Student: Which surface does this nanobody cover on its target, a stress-response A/B barrel domain-containing protein from Alicyclobacillaceae?

Target: MVHKILLFNLNDPSNESLIRDKTVELLTSVPGAKNVTFRRVIEQGEVHYRFLITVDFDSMQAHDEYMVHEKHVLFSKEYFRPNISELLIQFFE

Starting nanobody: QLQLVESGGGLVQAGGSMRLSCAASRNINNFDIGWHRQAPGKQRELVAKIDDKRIYYADSVKGRFTISRDNTKNTVYLQMNSLKVEDTAVYYCAALHEDDGHQYWGQGTQVTVSS

Predicted complex (target, then binder):
């Protein structure tokens, strides 16, 4: 099992609902993308990243197929990338 | 594997202008490029960002700052006009790799706006 973690900030925090809804709609429609979540930070202490997306895959090969899937490409190019200011991606097992 | 070097910072009087440059070590066509700034005691904030065809500006700089890029020189520019004391910060160039969301940062250049 591969756990993909995306920590990020939005250019305009008022777009939170749009990005959340597109995350769920588009990413859950991709075969092999499991347990898609979107979460907002709890403002406690010093906080750098305000948003979290998590997605699980059976393998890194499943992740590679997800990356080129039309729904992921649509999400990334039209919704995610134009609206983020900072991003950290890591993979866990 | 991508290096970014900012230049052009320094001291400027309020109301003045300054142009920052960000030189990339290789082709930046597939990168989203942004300028961020960090004032003393504050969190770093996105000031401007450019991708293939879209440009973003923070509300605090709209109408005063212009981002542009020259892909033939692998360089991104930030033209800053009508500078204010609150624009004083370290300015960082950042590049987001389009394919995998990997983000690269420069070392920063100081901009100081005096009254």

Tutor: Mainly a helical stretch around target R81 and the following strand, from S85 onward. Binder D32 and E98 form salt bridges with R81, while binder L96 lies against target I84 and L87. Numbering is sequential along each chain, not by an antibody scheme. Every structure and every effect on binding here comes from computation, not measurement.

Student: What does Y56R do in the binder's CDR2?

Tutor: Predicted affinity is lower. Arginine still touches target N11, but trades tyrosine's hydrogen bond to that residue's backbone for one to the backbone of target P82, apparently a poor exchange.

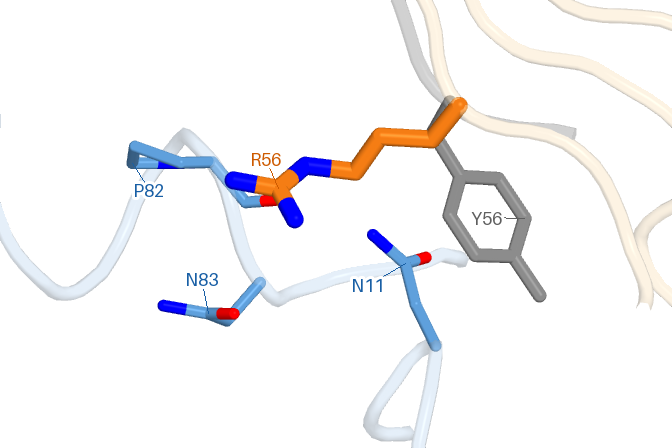
Y56R beside target N11, P82 and N83, with the old side chain gray, the new orange and target residues blue. Each close-up shows one of several predicted models, with close polar atoms joined by dashes; the discussion ignores those that don't recur across predictions.

Student: And L96V, in CDR3?

Tutor: That mutant ranks far lower. Valine may be too short to reach target I84 and L87 as leucine does, but no reliable binding arrangement emerges to confirm this.

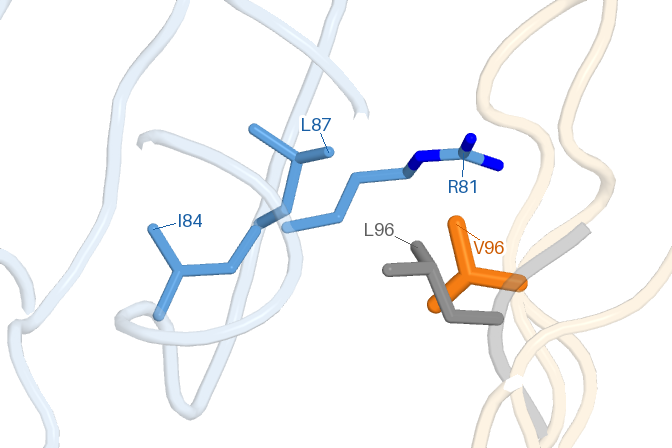
L96V with target R81, I84 and L87.

Student: What about D99S, in the same loop?

Tutor: The ranking is essentially unchanged. Either side chain only grazes target M67, so the starting design remains the incumbent.

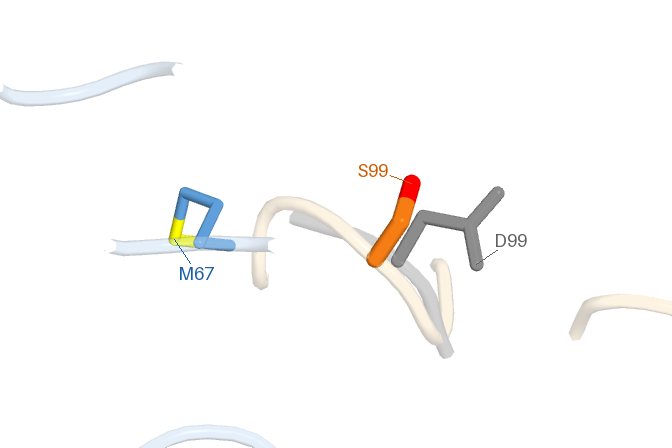
D99S near target M67.

Student: How does K53E in CDR2 fare?

Tutor: It ranks higher and becomes the incumbent. Neither residue holds a lasting target contact, so the benefit may be indirect, perhaps electrostatic. Elsewhere, binder E98 gains contact with target F80 but loses its salt bridge to R81, and binder D99 settles against target M67.

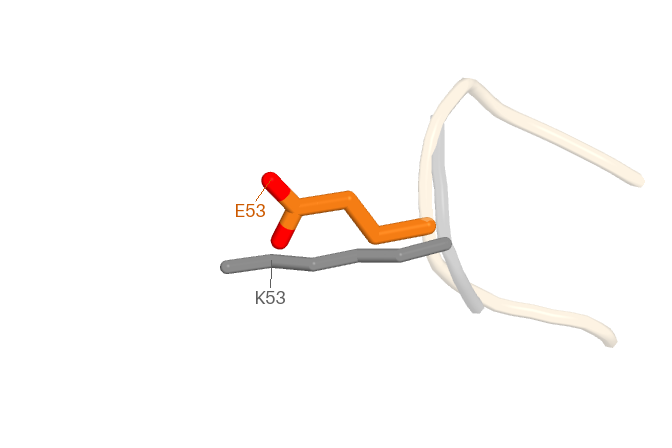
K53E, with no target residue close enough to draw.

Student: What happens with L96F and E98D together in CDR3?

Tutor: Predicted affinity is lower. Phenylalanine keeps target L87 but loses I84. The shorter aspartate retains a hydrogen bond to target S76 but leaves F80 and R81. Either substitution could be responsible.

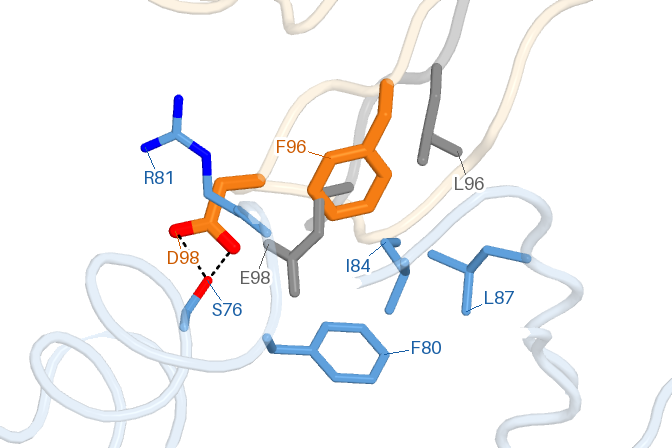
L96F and E98D with target S76, F80, R81, I84 and L87.

Student: And a different ring in CDR2, Y56H?

Tutor: It ranks far lower. Histidine still meets target N11, but CDR3 loses packing against target I84, F80 and M67. Those losses may outweigh the polar contacts gained with target S85 and R81.

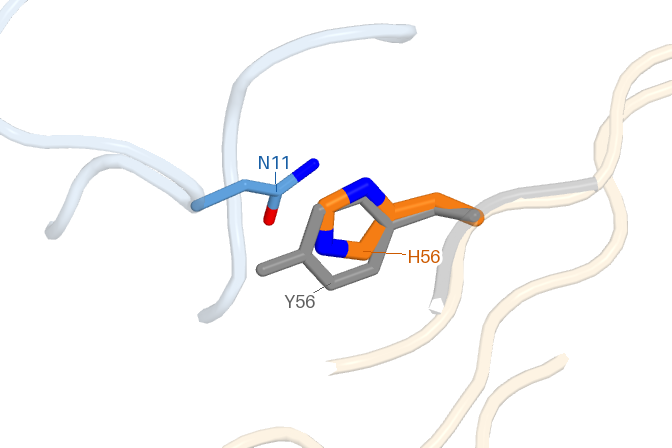
Y56H beside target N11.

Student: What does R54W do in that loop?

Tutor: Predicted affinity is much lower. Tryptophan still rests on target P82 but lacks arginine's hydrogen bond to the backbone of target K77, suggesting that bulk cannot replace this link. Binder E98 also loses target S76 and F80.

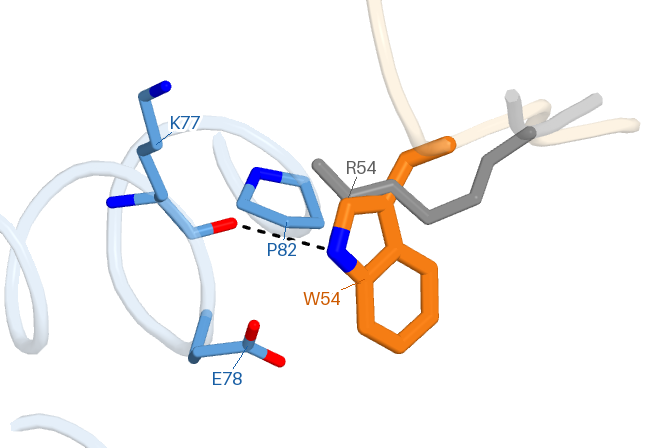
R54W with target K77, E78 and P82.

Student: How about N30D in CDR1 with G101L in CDR3?

Tutor: The pair ranks higher, and both join the incumbent. Where glycine only skims the strand, leucine nestles against target F80, R81 and I89, while binder position 30 makes no stable contact either way. Binder E98 regains its salt bridge, though it and L96 shed other contacts. Burying hydrophobic surface plausibly explains the gain, but neither substitution is tested alone.

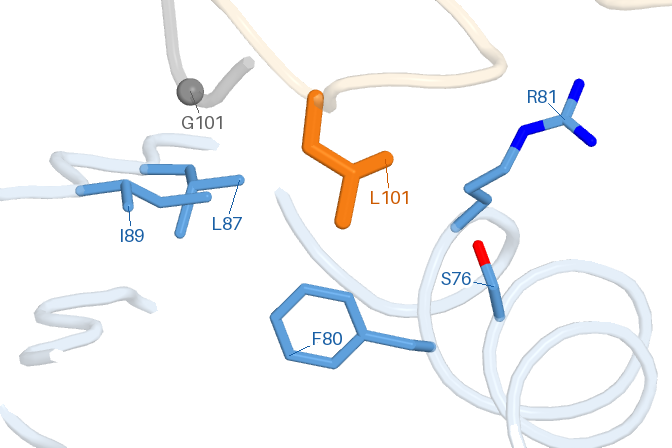
G101L among target S76, F80, R81, L87 and I89.

Student: What comes of D32W in CDR1?

Tutor: A far lower ranking. The salt bridge to target R81 gives way to packing against R81 and I84. Although binder D51 picks up a bridge to R81, the charge at position 32 seems hard to replace, or the large ring hard to accommodate.

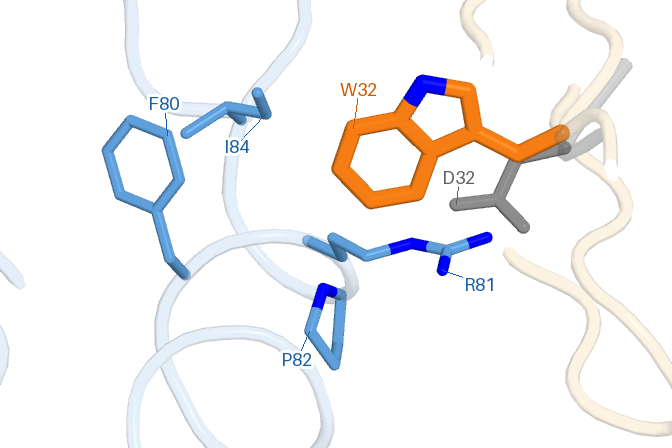
D32W with target F80, R81, P82 and I84.

Student: And E98D with Q103I, both in CDR3?

Tutor: Predicted affinity is far lower, and the complex is too uncertain to read. In the incumbent, E98 pairs with target R81 and Q103 hydrogen-bonds to the backbone of target S85 and L87. Isoleucine's side chain cannot make such bonds, though the shortened acid may also contribute.

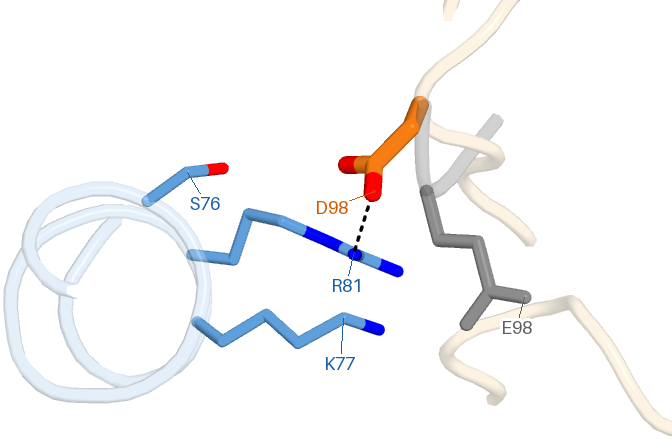
E98D near target S76, K77 and R81.

Student: What about a small amide, Y56N?

Tutor: This mutant ranks lower. Asparagine loses target N11 and only brushes P82, so it probably lacks tyrosine's reach. Binder L46 also comes away from target S85.

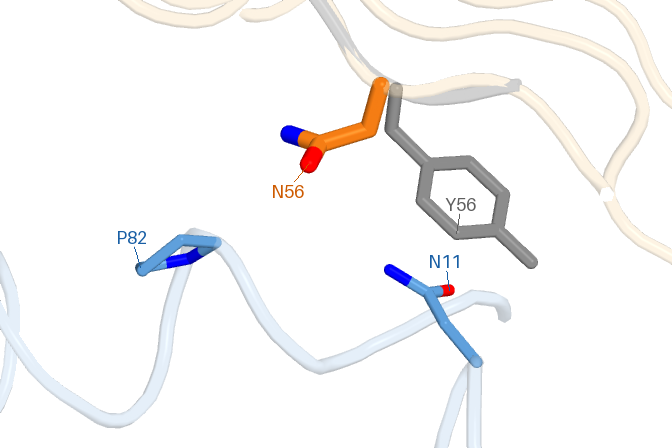
Y56N with target N11 and P82.

Student: And Y56W combined with L101K?

Tutor: Together they rank much lower. Tryptophan preserves contact with target N11, while lysine keeps target I89 but gives up F80 and R81. A positive charge may sit badly beside that arginine, but the two effects cannot be separated.

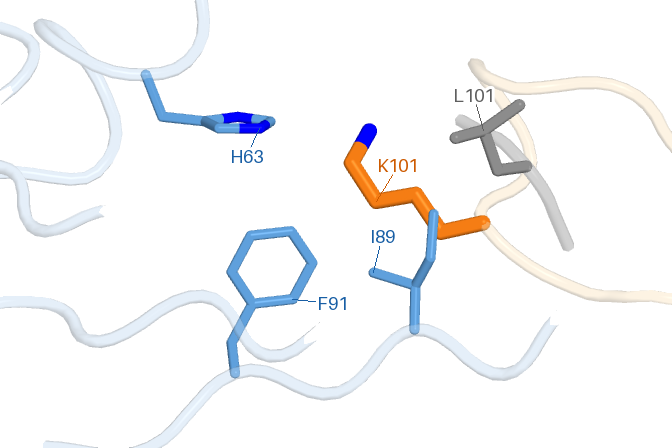
L101K, with the old binder laid onto the new pose, near target H63, I89 and F91.

Student: How does R54K compare?

Tutor: Its predicted affinity is lower. Lysine loses the bond to target K77's backbone and scarcely reaches E78 or P82. Arginine's length and hydrogen-bonding head seem to matter more than charge alone, even with the like charge of target R81 nearby.

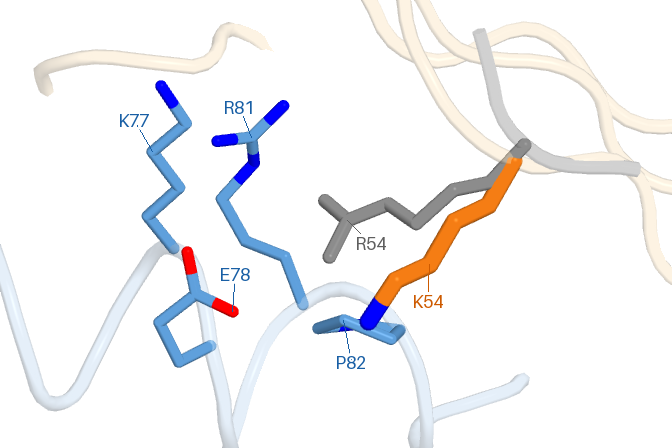
R54K with target K77, E78, R81 and P82.

Student: What does D99T do?

Tutor: It ranks about level, and the incumbent stays. Threonine, like aspartate, makes only glancing contact with target M67, suggesting that this position contributes little.

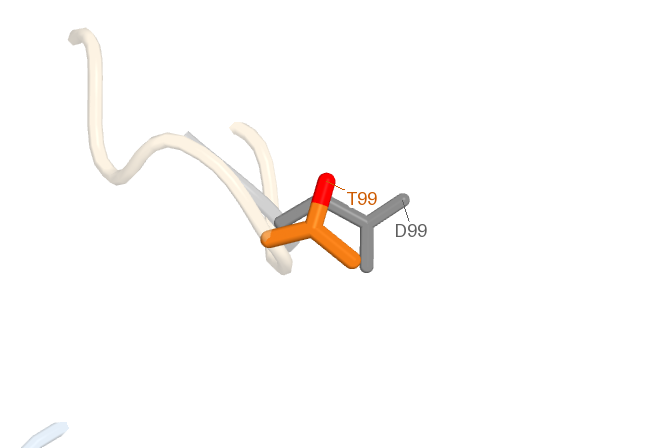
D99T, with no target residue near enough to show.

Student: And R54I with E98W?

Tutor: The ranking is lower. Isoleucine gives up arginine's hold on target K77 and P82, while tryptophan lies against target R81 without a salt bridge. The other position 54 mutants cast suspicion on R54I, without settling it.

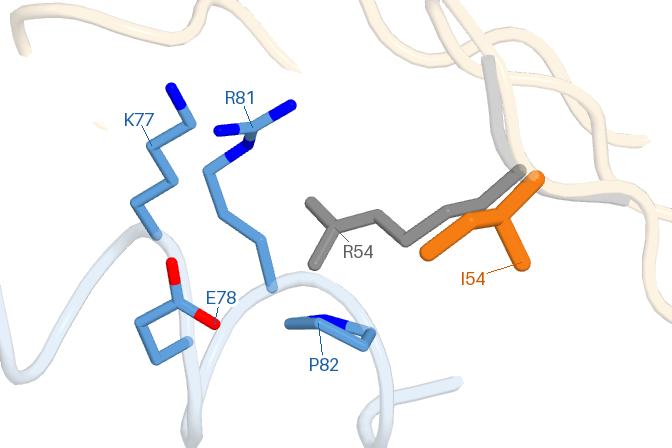
R54I with target K77, E78, R81 and P82.

Student: What about E98T with Q103S?

Tutor: Predicted affinity hardly moves, so neither is kept. Threonine touches target R81 without a salt bridge, and serine bonds to the backbone of target L87 but not S85. The lost links appear dispensable, unless the substitutions offset each other.

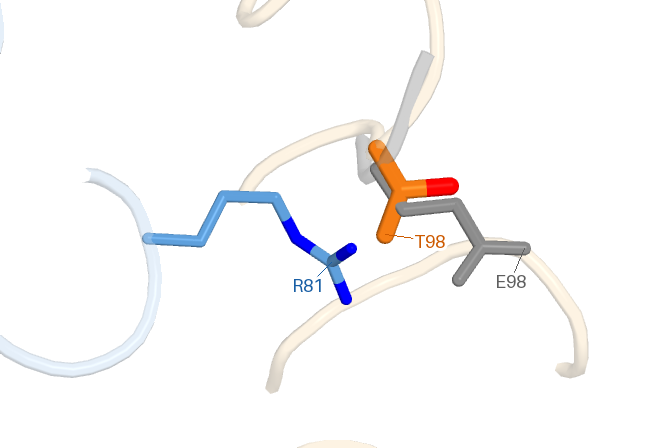
E98T beside target R81.

Student: And E98Q?

Tutor: Predicted affinity is higher, making this the incumbent. Glutamine keeps glutamate's length and its packing against target R81, but loses the salt bridge, while binder D51 forms one with R81. Neutralizing position 98 may free that arginine to pair with a better-placed acid.

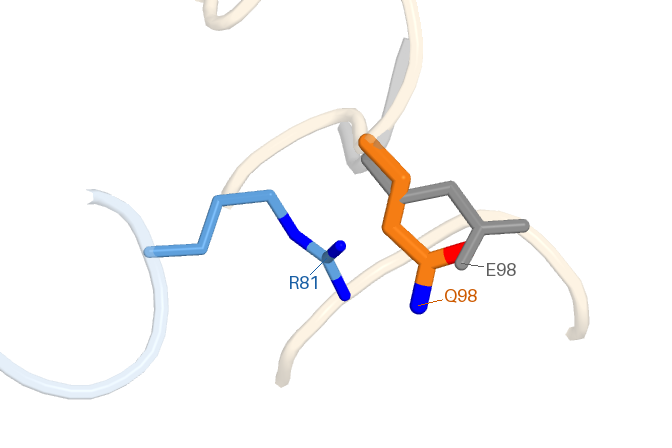
E98Q beside target R81.

Student: Which design ranks highest overall?

Tutor: The one carrying N30D, K53E, E98Q and G101L. It ranks far higher than the start, with a confidently predicted interface.

Its sequence: QLQLVESGGGLVQAGGSMRLSCAASRNINDFDIGWHRQAPGKQRELVAKIDDERIYYADSVKGRFTISRDNTKNTVYLQMNSLKVEDTAVYYCAALHQDDLHQYWGQGTQVTVSS

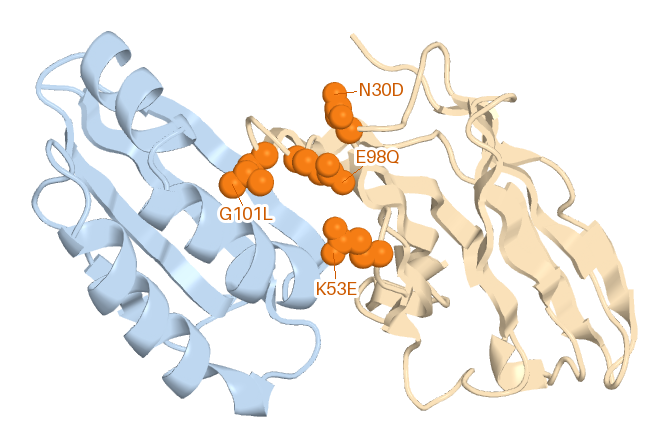
The whole final complex, with the target pale blue, the binder pale orange and side chains that differ from the start as orange spheres.

Student: So what does this target want from a binder?

Tutor: The predictions favor surrounding target R81 with acids at binder positions 32 and 51 and a neutral glutamine at 98. Leucine at binder 101 appears to suit the patch of target F80, R81 and I89. They also favor leucine at binder 96, tyrosine at 56 against target N11, arginine at 54 reaching target K77's backbone, and glutamate over lysine at 53.

A hydrogen-bonding side chain at binder 103 seems to suit the target strand. Binder K49 bonds to the target backbone, and framework H36, R44, L46 and W105 cover target S85 and E86, though no mutant probes these positions. Binder 99 tolerates small polar replacements.

The predictions argue against tryptophan at binder 32 or 54, valine at 96, and replacing R54 or Y56, even with similar residues. Aspartate at 98, lysine at 101 and isoleucine at 103 are also suspect, though only from paired substitutions.